Designing a minibinder for an Aquificaceae glutaredoxin domain

The target is a glutaredoxin domain-containing protein from Aquificaceae.

Target sequence: MKFLLVTQEVCPRCDRAKKLLREVQREVPFEWEEVDMYEMLDTFTYLGIATTPVLLLEDEDEDYTEEHILFMGELPRKWRLKEIIESYIEKYAEPEREAV

Starting binder sequence: SEERRREIKRAILRLFLELLKENGVPLQAYDIYWDEDGRLSIRSEDGSEEVLRIFQKAVEKFEAEQ

Structure prediction before any mutation:
Amino acid sequence: MKFLLVTQEVCPRCDRAKKLLREVQREVPFEWEEVDMYEMLDTFTYLGIATTPVLLLEDEDEDYTEEHILFMGELPRKWRLKEIIESYIEKYAEPEREAV
Amino acid sequence: SEERRREIKRAILRLFLELLKENGVPLQAYDIYWDEDGRLSIRSEDGSEEVLRIFQKAVEKFEAEQ
Repeated sequence: MKFLLVTQEVCPRCDRAKKLLREVQREVPFEWEEVDMYEMLDTFTYLGIATTPVLLLEDEDEDYTEEHILFMGELPRKWRLKEIIESYIEKYAEPEREAV
Repeated sequence: SEERRREIKRAILRLFLELLKENGVPLQAYDIYWDEDGRLSIRSEDGSEEVLRIFQKAVEKFEAEQ
């Protein structure tokens, strides 16, 4: 499961978000990548996003919806961020144990 | 029409973000909303006059293209 942290060059909130994601990643299995928000300008305008950072669930087809948005702006405290990430992993991970 | 409002917001937001980039102004946390008069407005915690001016310029550019 891979997330995108959409950032911009001068963004203290983005710097704190990167640190926080690295801390949560020690406890929860996920991957993430930093993306400059001007590389995702069409996505931002379509979704009506006017802030950074934004934490998104990666979509391989780049067909983003509001459901892909985990959080916008200053990321919450570690325990809350962990809960949100775990919720998305549970909701969108393939259910291997329930295969035919 | 809510669909028309969403289209207008997207168009203005695109112009706004492009103008921010042209002026070297970082994107802060903004709330962009429809006010009681039916006008698209912006709210920013820091109240930057430059950002508010750029947003208004984006609105004006959108309106001029209609």

All structures and binding effects described here are computed predictions, not measurements, and may be mistaken.

The first trial mutates the binder's leucine 13 to methionine, leucine 27 to tyrosine and alanine 29 to leucine. The result is expected to be a weaker binder than the starting design, which remains the parent sequence. Neither can be placed reliably on the target, so contacts offer no explanation.

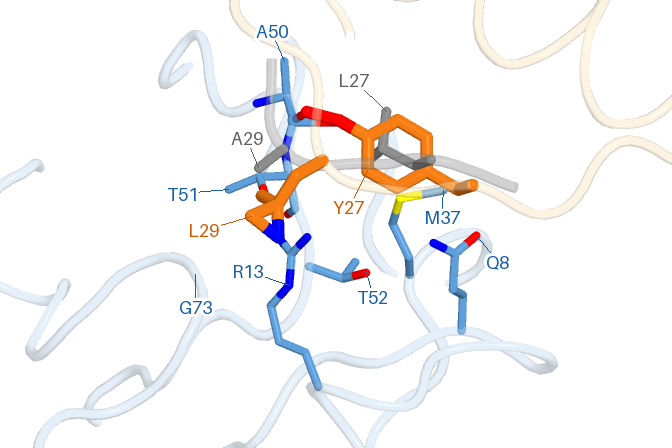
Leucine 27 to tyrosine and alanine 29 to leucine near target Met37, Ala50 and Thr51, with old side chains gray, new ones orange and target residues blue. Dashes in these pictures mark polar contacts in a single prediction; only those that persist from model to model count as bonds in the text.

Trial 2 changes leucine 17 to phenylalanine, glutamine 28 to aspartate and tyrosine 30 to leucine. This too is expected to bind more weakly. The mutations span the first helix, the following loop and the first strand, but the binder's position stays uncertain.

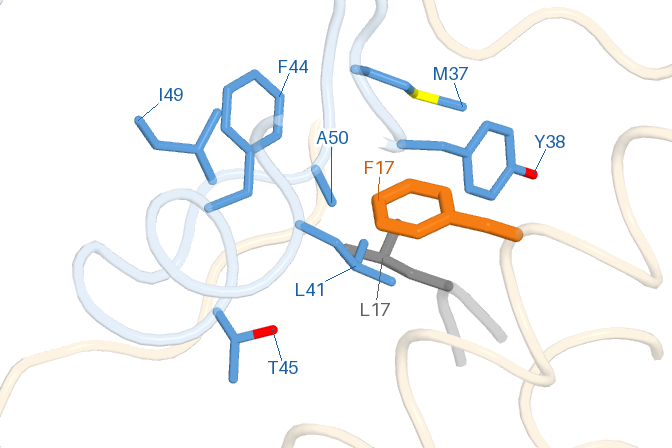
Leucine 17 to phenylalanine beside target Met37, Leu41 and Phe44.

With leucine 13 to phenylalanine, glutamate 18 to alanine and alanine 29 to methionine, trial 3 is expected to bind about as well as the parent sequence. The added hydrophobic bulk yields no defined interface and is not kept.

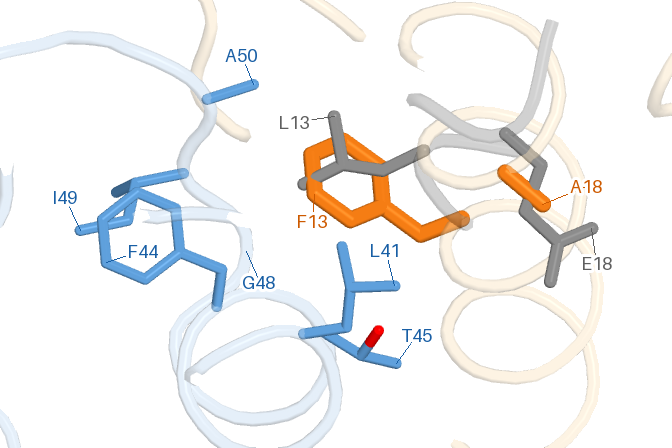
Leucine 13 to phenylalanine and glutamate 18 to alanine, with target Phe44, Thr45 and Gly48.

Trial 4 combines leucine 17 to glutamate, glutamate 18 to histidine and leucine 27 to lysine, and a weaker binder is expected. Charging both leucines may remove useful nonpolar surface, though there is no dependable pose to check this against.

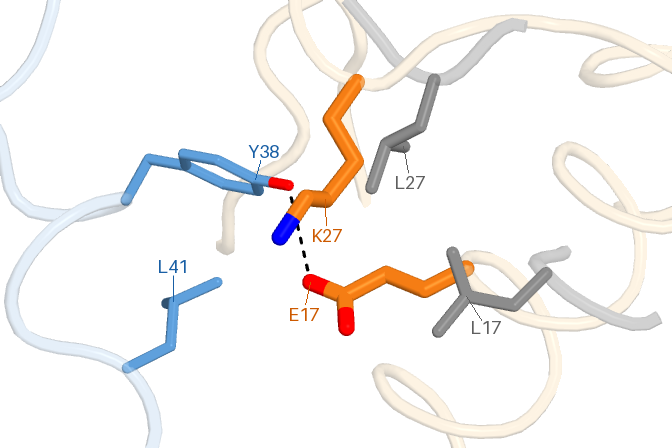
Leucine 27 to lysine and leucine 17 to glutamate, with target Tyr38 and Leu41 and the old binder overlaid on the new pose.

In trial 5, glutamate 18 to asparagine, lysine 21 to glutamate and tyrosine 30 to tryptophan give what is expected to be a weaker binder. The docking is still unresolved, leaving the cause unknown.

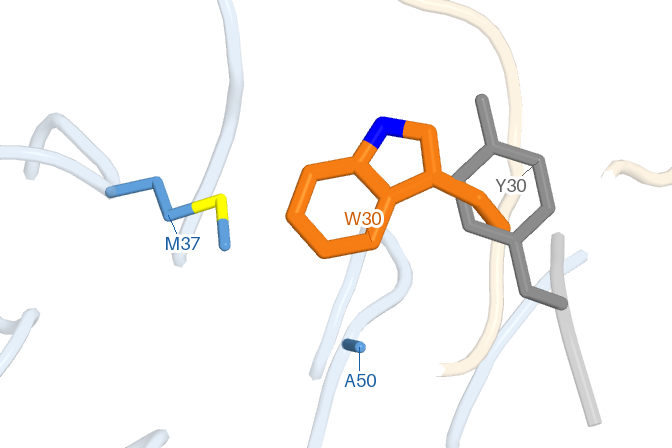
Tyrosine 30 to tryptophan near target Met37 and Ala50.

Trial 6 mutates glycine 24 to lysine, proline 26 to serine and glutamine 28 to aspartate. It is expected to be a stronger binder and becomes the parent sequence. A credible pose now appears, with the mutated loop against the target. Ser26 hydrogen bonds to the backbone of target Val10, while Asp28 rests against target Cys11 and Arg13 and hydrogen bonds to the latter's backbone. Lys24 has no consistent partner. Short polar side chains plausibly suit this exposed backbone, although Asp28 was not enough in trial 2.

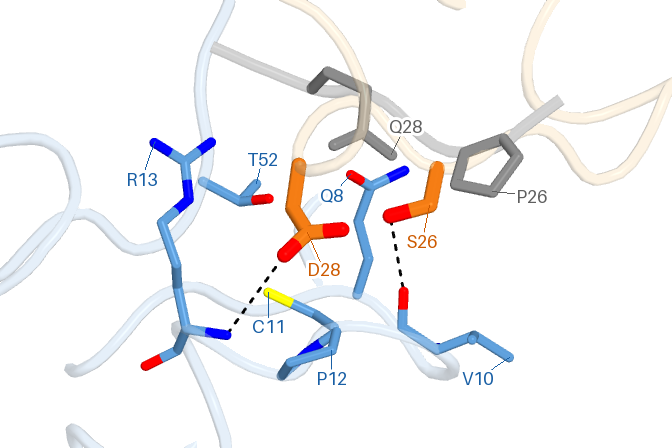
Glutamine 28 to aspartate and proline 26 to serine beside target Val10, Cys11 and Arg13.

Trial 7 changes leucine 13 to aspartate, leucine 20 to isoleucine and aspartate 28 to lysine. A much weaker binder is expected, and the pose is no longer reliable. In the parent sequence, Leu13 lies against target Thr45 and Gly48, where a carboxylate could be costly to bury, and Leu20 only grazes target Tyr38. Lys28 also cannot accept a hydrogen bond through its side chain as aspartate can.

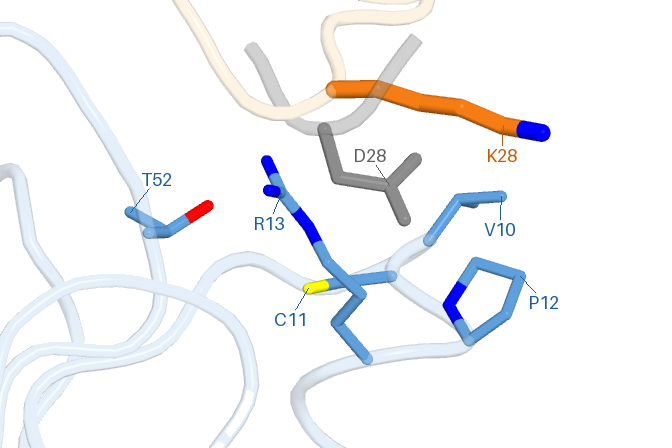
Aspartate 28 to lysine near target Cys11 and Arg13, with the variant overlaid on the earlier pose.

Leucine 13 to phenylalanine, serine 26 to aspartate and leucine 27 to tryptophan make up trial 8, which is expected to be a weaker binder. Again the pose becomes uncertain. Leu27 had nestled among target Gln8, Met37, Ala50 and Thr51, a site that may be too tight for tryptophan. Phe13 or the loss of the Ser26 hydroxyl could also contribute.

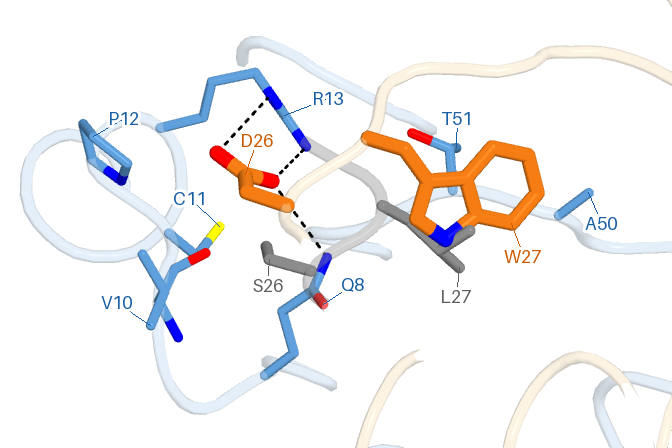
Leucine 27 to tryptophan and serine 26 to aspartate near target Gln8, Val10 and Thr51.

Trial 9 introduces tyrosine 30 to glycine, aspartate 31 to arginine and glycine 47 to alanine. This design is expected to be a much stronger binder and takes over as the parent sequence. Tyr30 had only brushed target Arg13, and Asp31 had no regular contact. Now the binder shifts, and Gly30 pairs its backbone with target Ala50. Arg31 forms a salt bridge with target Glu66, hydrogen bonds to the backbone of target Leu47 and lies against target Gly48 and Met72. Binder Ala47 stays clear of the interface. Removing the ring may let the strand settle while the long, positive arginine anchors it, but the effects cannot be separated.

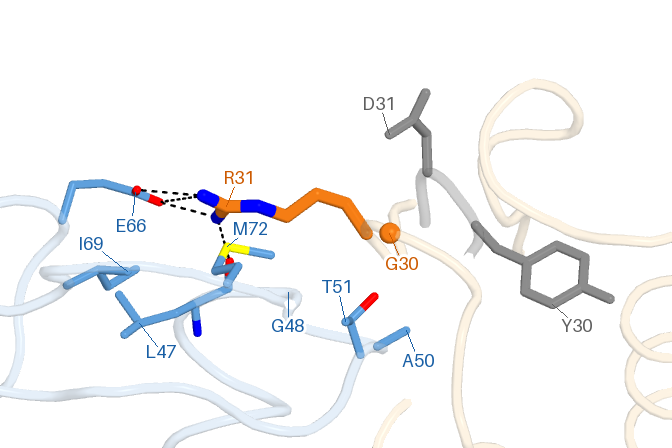
Aspartate 31 to arginine and tyrosine 30 to glycine near target Leu47, Ala50 and Glu66, with the old binder overlaid on the new pose.

In trial 10, lysine 9 to arginine, lysine 21 to histidine and alanine 29 to leucine are expected to make a far weaker binder. Arg9 loses the packing and hydrogen bond that Lys9 made with target Thr45. His21 gives up a salt bridge to target Glu9 for a glancing contact with target Asp36. Leu29 keeps alanine's backbone pairing and packing with target Ala50, but binder Ile32 loses its packing on target Gly48, perhaps because the added bulk disturbs the strand.

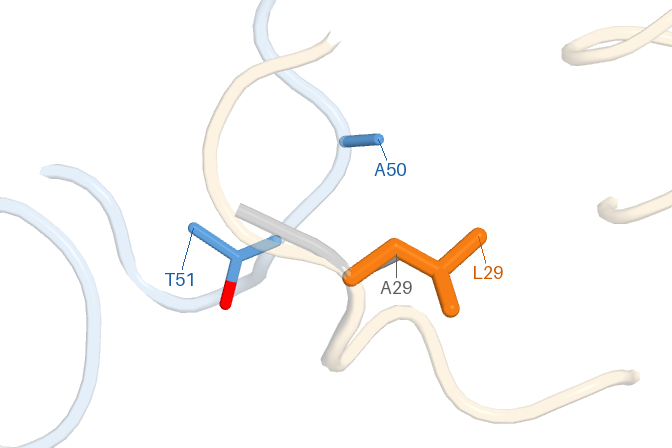
Alanine 29 to leucine beside target Ala50 and Thr51.

Trial 11 mutates arginine 14 to valine, lysine 21 to arginine and arginine 31 to glutamate. The variant is expected to bind far more weakly and has no trustworthy pose. Glu31 would face target Glu66 with a like charge, making repulsion a likely cause. Val14 may also be too short to reach target Tyr38 and Leu41 as Arg14 did.

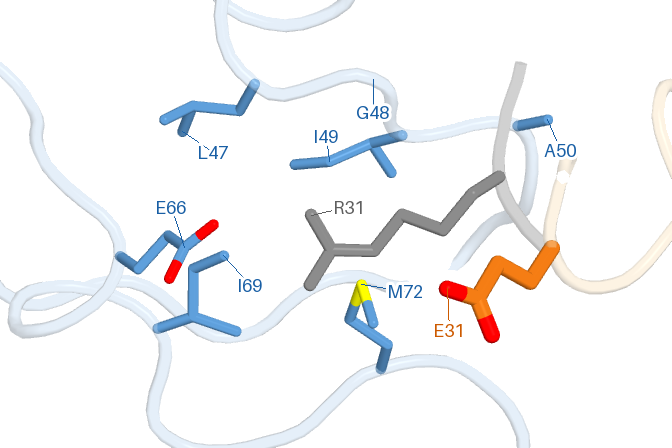
Arginine 31 to glutamate near target Leu47, Glu66 and Met72.

Trial 12 makes the mutations leucine 20 to alanine, lysine 21 to histidine and serine 41 to alanine. Expected to be a stronger binder, it is the new parent sequence. His21 trades the salt bridge with target Glu9 for packing on target Tyr38, a reasonable partner for its ring. Ala20, like the leucine, only skims target Gln8, and binder position 41 remains off the interface. Along the helix, Arg10 moves from target Leu41 to Tyr46, and Leu13 replaces Lys9 against target Thr45. His21 was also in trial 10, so any benefit from it seems to depend on the accompanying mutations.

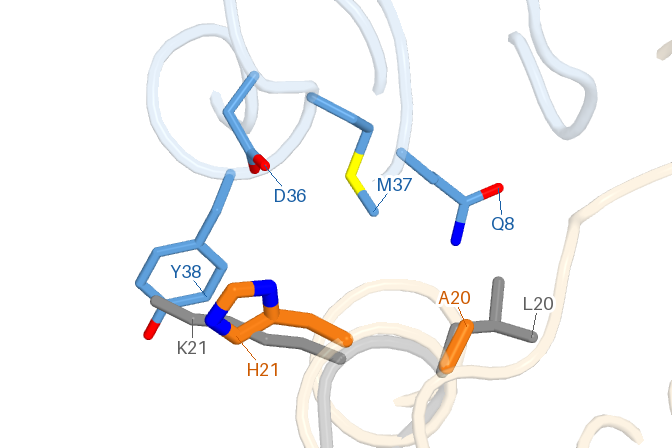
Lysine 21 to histidine and leucine 20 to alanine near target Gln8 and Tyr38, with the old binder overlaid on the new pose.

With arginine 6 to glutamate, lysine 9 to arginine and alanine 29 to leucine, trial 13 is expected to be a much weaker binder. Position 6 has no lasting contact either way, and Arg9 just reaches target Tyr46. Leu29 still pairs with target Ala50, but Arg10 and Arg31 lose their hydrogen bonds to the target backbone, and Ile32 slips from target Gly48 toward Ala50. The echo of trial 10 suggests crowding at position 29, though both trials also contain Arg9.

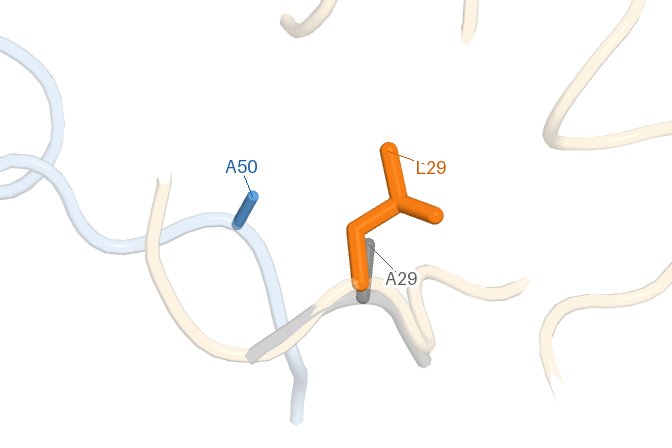
Alanine 29 to leucine against target Ala50.

Trial 14 changes arginine 10 to tyrosine, histidine 21 to serine and arginine 31 to tyrosine, and a far weaker binder is expected. Tyr10 retains the packing on target Thr45 and Tyr46 but not the hydrogen bond, and Ser21 scarcely reaches target Tyr38. Tyr31 keeps none of arginine's contacts, and neighboring Ile32 unpairs from target Gly48. Together with trial 11, this suggests that position 31 needs positive charge as well as size.

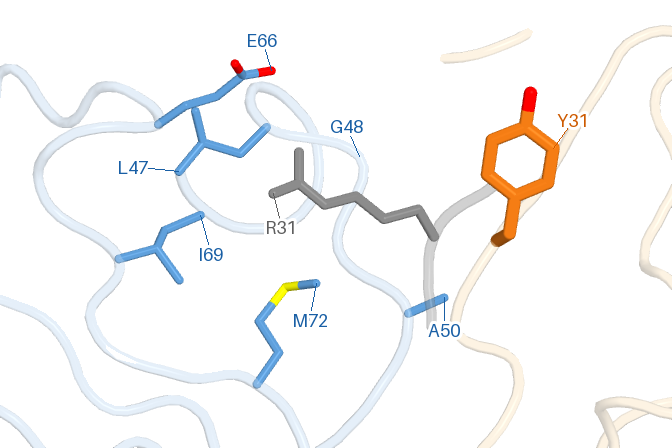
Arginine 31 to tyrosine near target Leu47, Glu66 and Met72.

Arginine 10 to lysine, leucine 13 to isoleucine and valine 25 to isoleucine follow in trial 15, which is expected to be a weaker binder. Lys10 and Ile13 both still touch target Thr45, but the first loses target Tyr46 and the second target Gly48. Ile25 preserves valine's backbone hydrogen bond to target Gln8. Side-chain shape on the helix appears to matter even when charge and hydrophobicity are conserved.

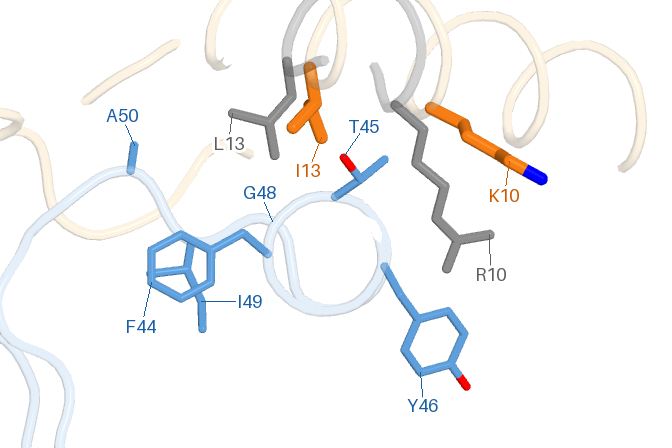
Leucine 13 to isoleucine and arginine 10 to lysine near target Thr45, Tyr46 and Gly48.

Trial 16 mutates arginine 14 to alanine, leucine 17 to alanine and valine 25 to isoleucine. Binding is expected to be weaker. Ala14 loses the salt bridge to target Asp42 and most of the contact with target Leu41. Ala17 touches target Met37 and Tyr38 but no longer Leu41 or Phe44, probably leaving that hydrophobic patch underfilled. This time Ile25 also loses the hydrogen bond to target Gln8.

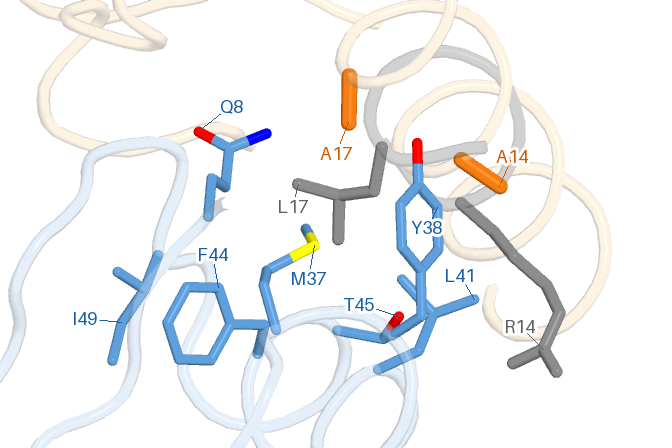
Leucine 17 to alanine and arginine 14 to alanine facing target Met37, Leu41 and Phe44.

Trial 17 combines leucine 13 to tryptophan, serine 26 to alanine and leucine 27 to phenylalanine. It is expected to be a much weaker binder, and its placement is unresolved. Ser26 makes only light contacts in the parent sequence, so the rings are the likelier cause. Phe27 in particular could dislodge a backbone that hydrogen bonds to target Gln8, Arg13, Thr51 and Thr52. As in trial 8, however, positions 13 and 27 change together.

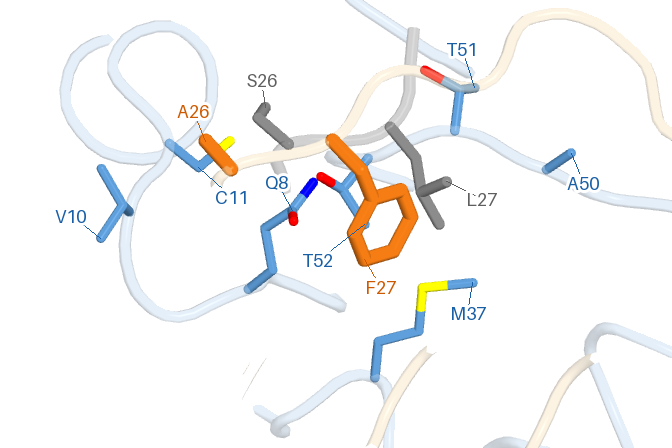
Leucine 27 to phenylalanine and serine 26 to alanine near target Gln8, Ala50 and Thr51.

The best design is that of trial 12, which also carries the mutations of trials 6 and 9. It has a confidently predicted interface and is expected to be a much stronger binder than the starting design.

Final binder sequence: SEERRREIKRAILRLFLELAHENKVSLDAGRIYWDEDGRLAIRSEDASEEVLRIFQKAVEKFEAEQ

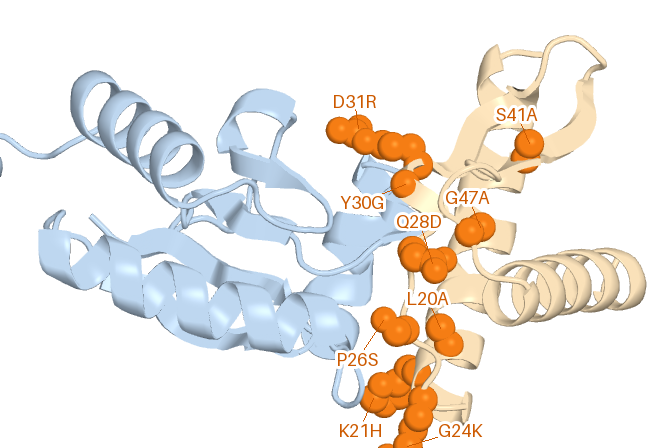
The final complex, with the target pale blue, the binder pale orange and side chains that differ from the start as orange spheres.

The predictions favor a binder whose strand pairs with target Gly48 and Ala50, with small residues at positions 29 and 30 and Arg31 reaching target Glu66. In the loop, they favor Leu27 against target Gln8, Ala50 and Thr51, with Lys24 meeting target Glu9. On the helix, Leu13, Phe16 and Leu17 cover the surface formed by target Met37, Leu41, Phe44, Thr45, Gly48 and Ala50. Around them, Arg10 engages target Tyr46, Arg14 pairs with target Asp42, and His21 rests on target Tyr38.

Since no mutation was tried alone, the cautions are inferences. The predictions argue against aromatic or charged replacements for Leu13 and Leu27, extra bulk at position 29, shortening Arg14 and Leu17, and an acidic or aromatic residue in place of Arg31.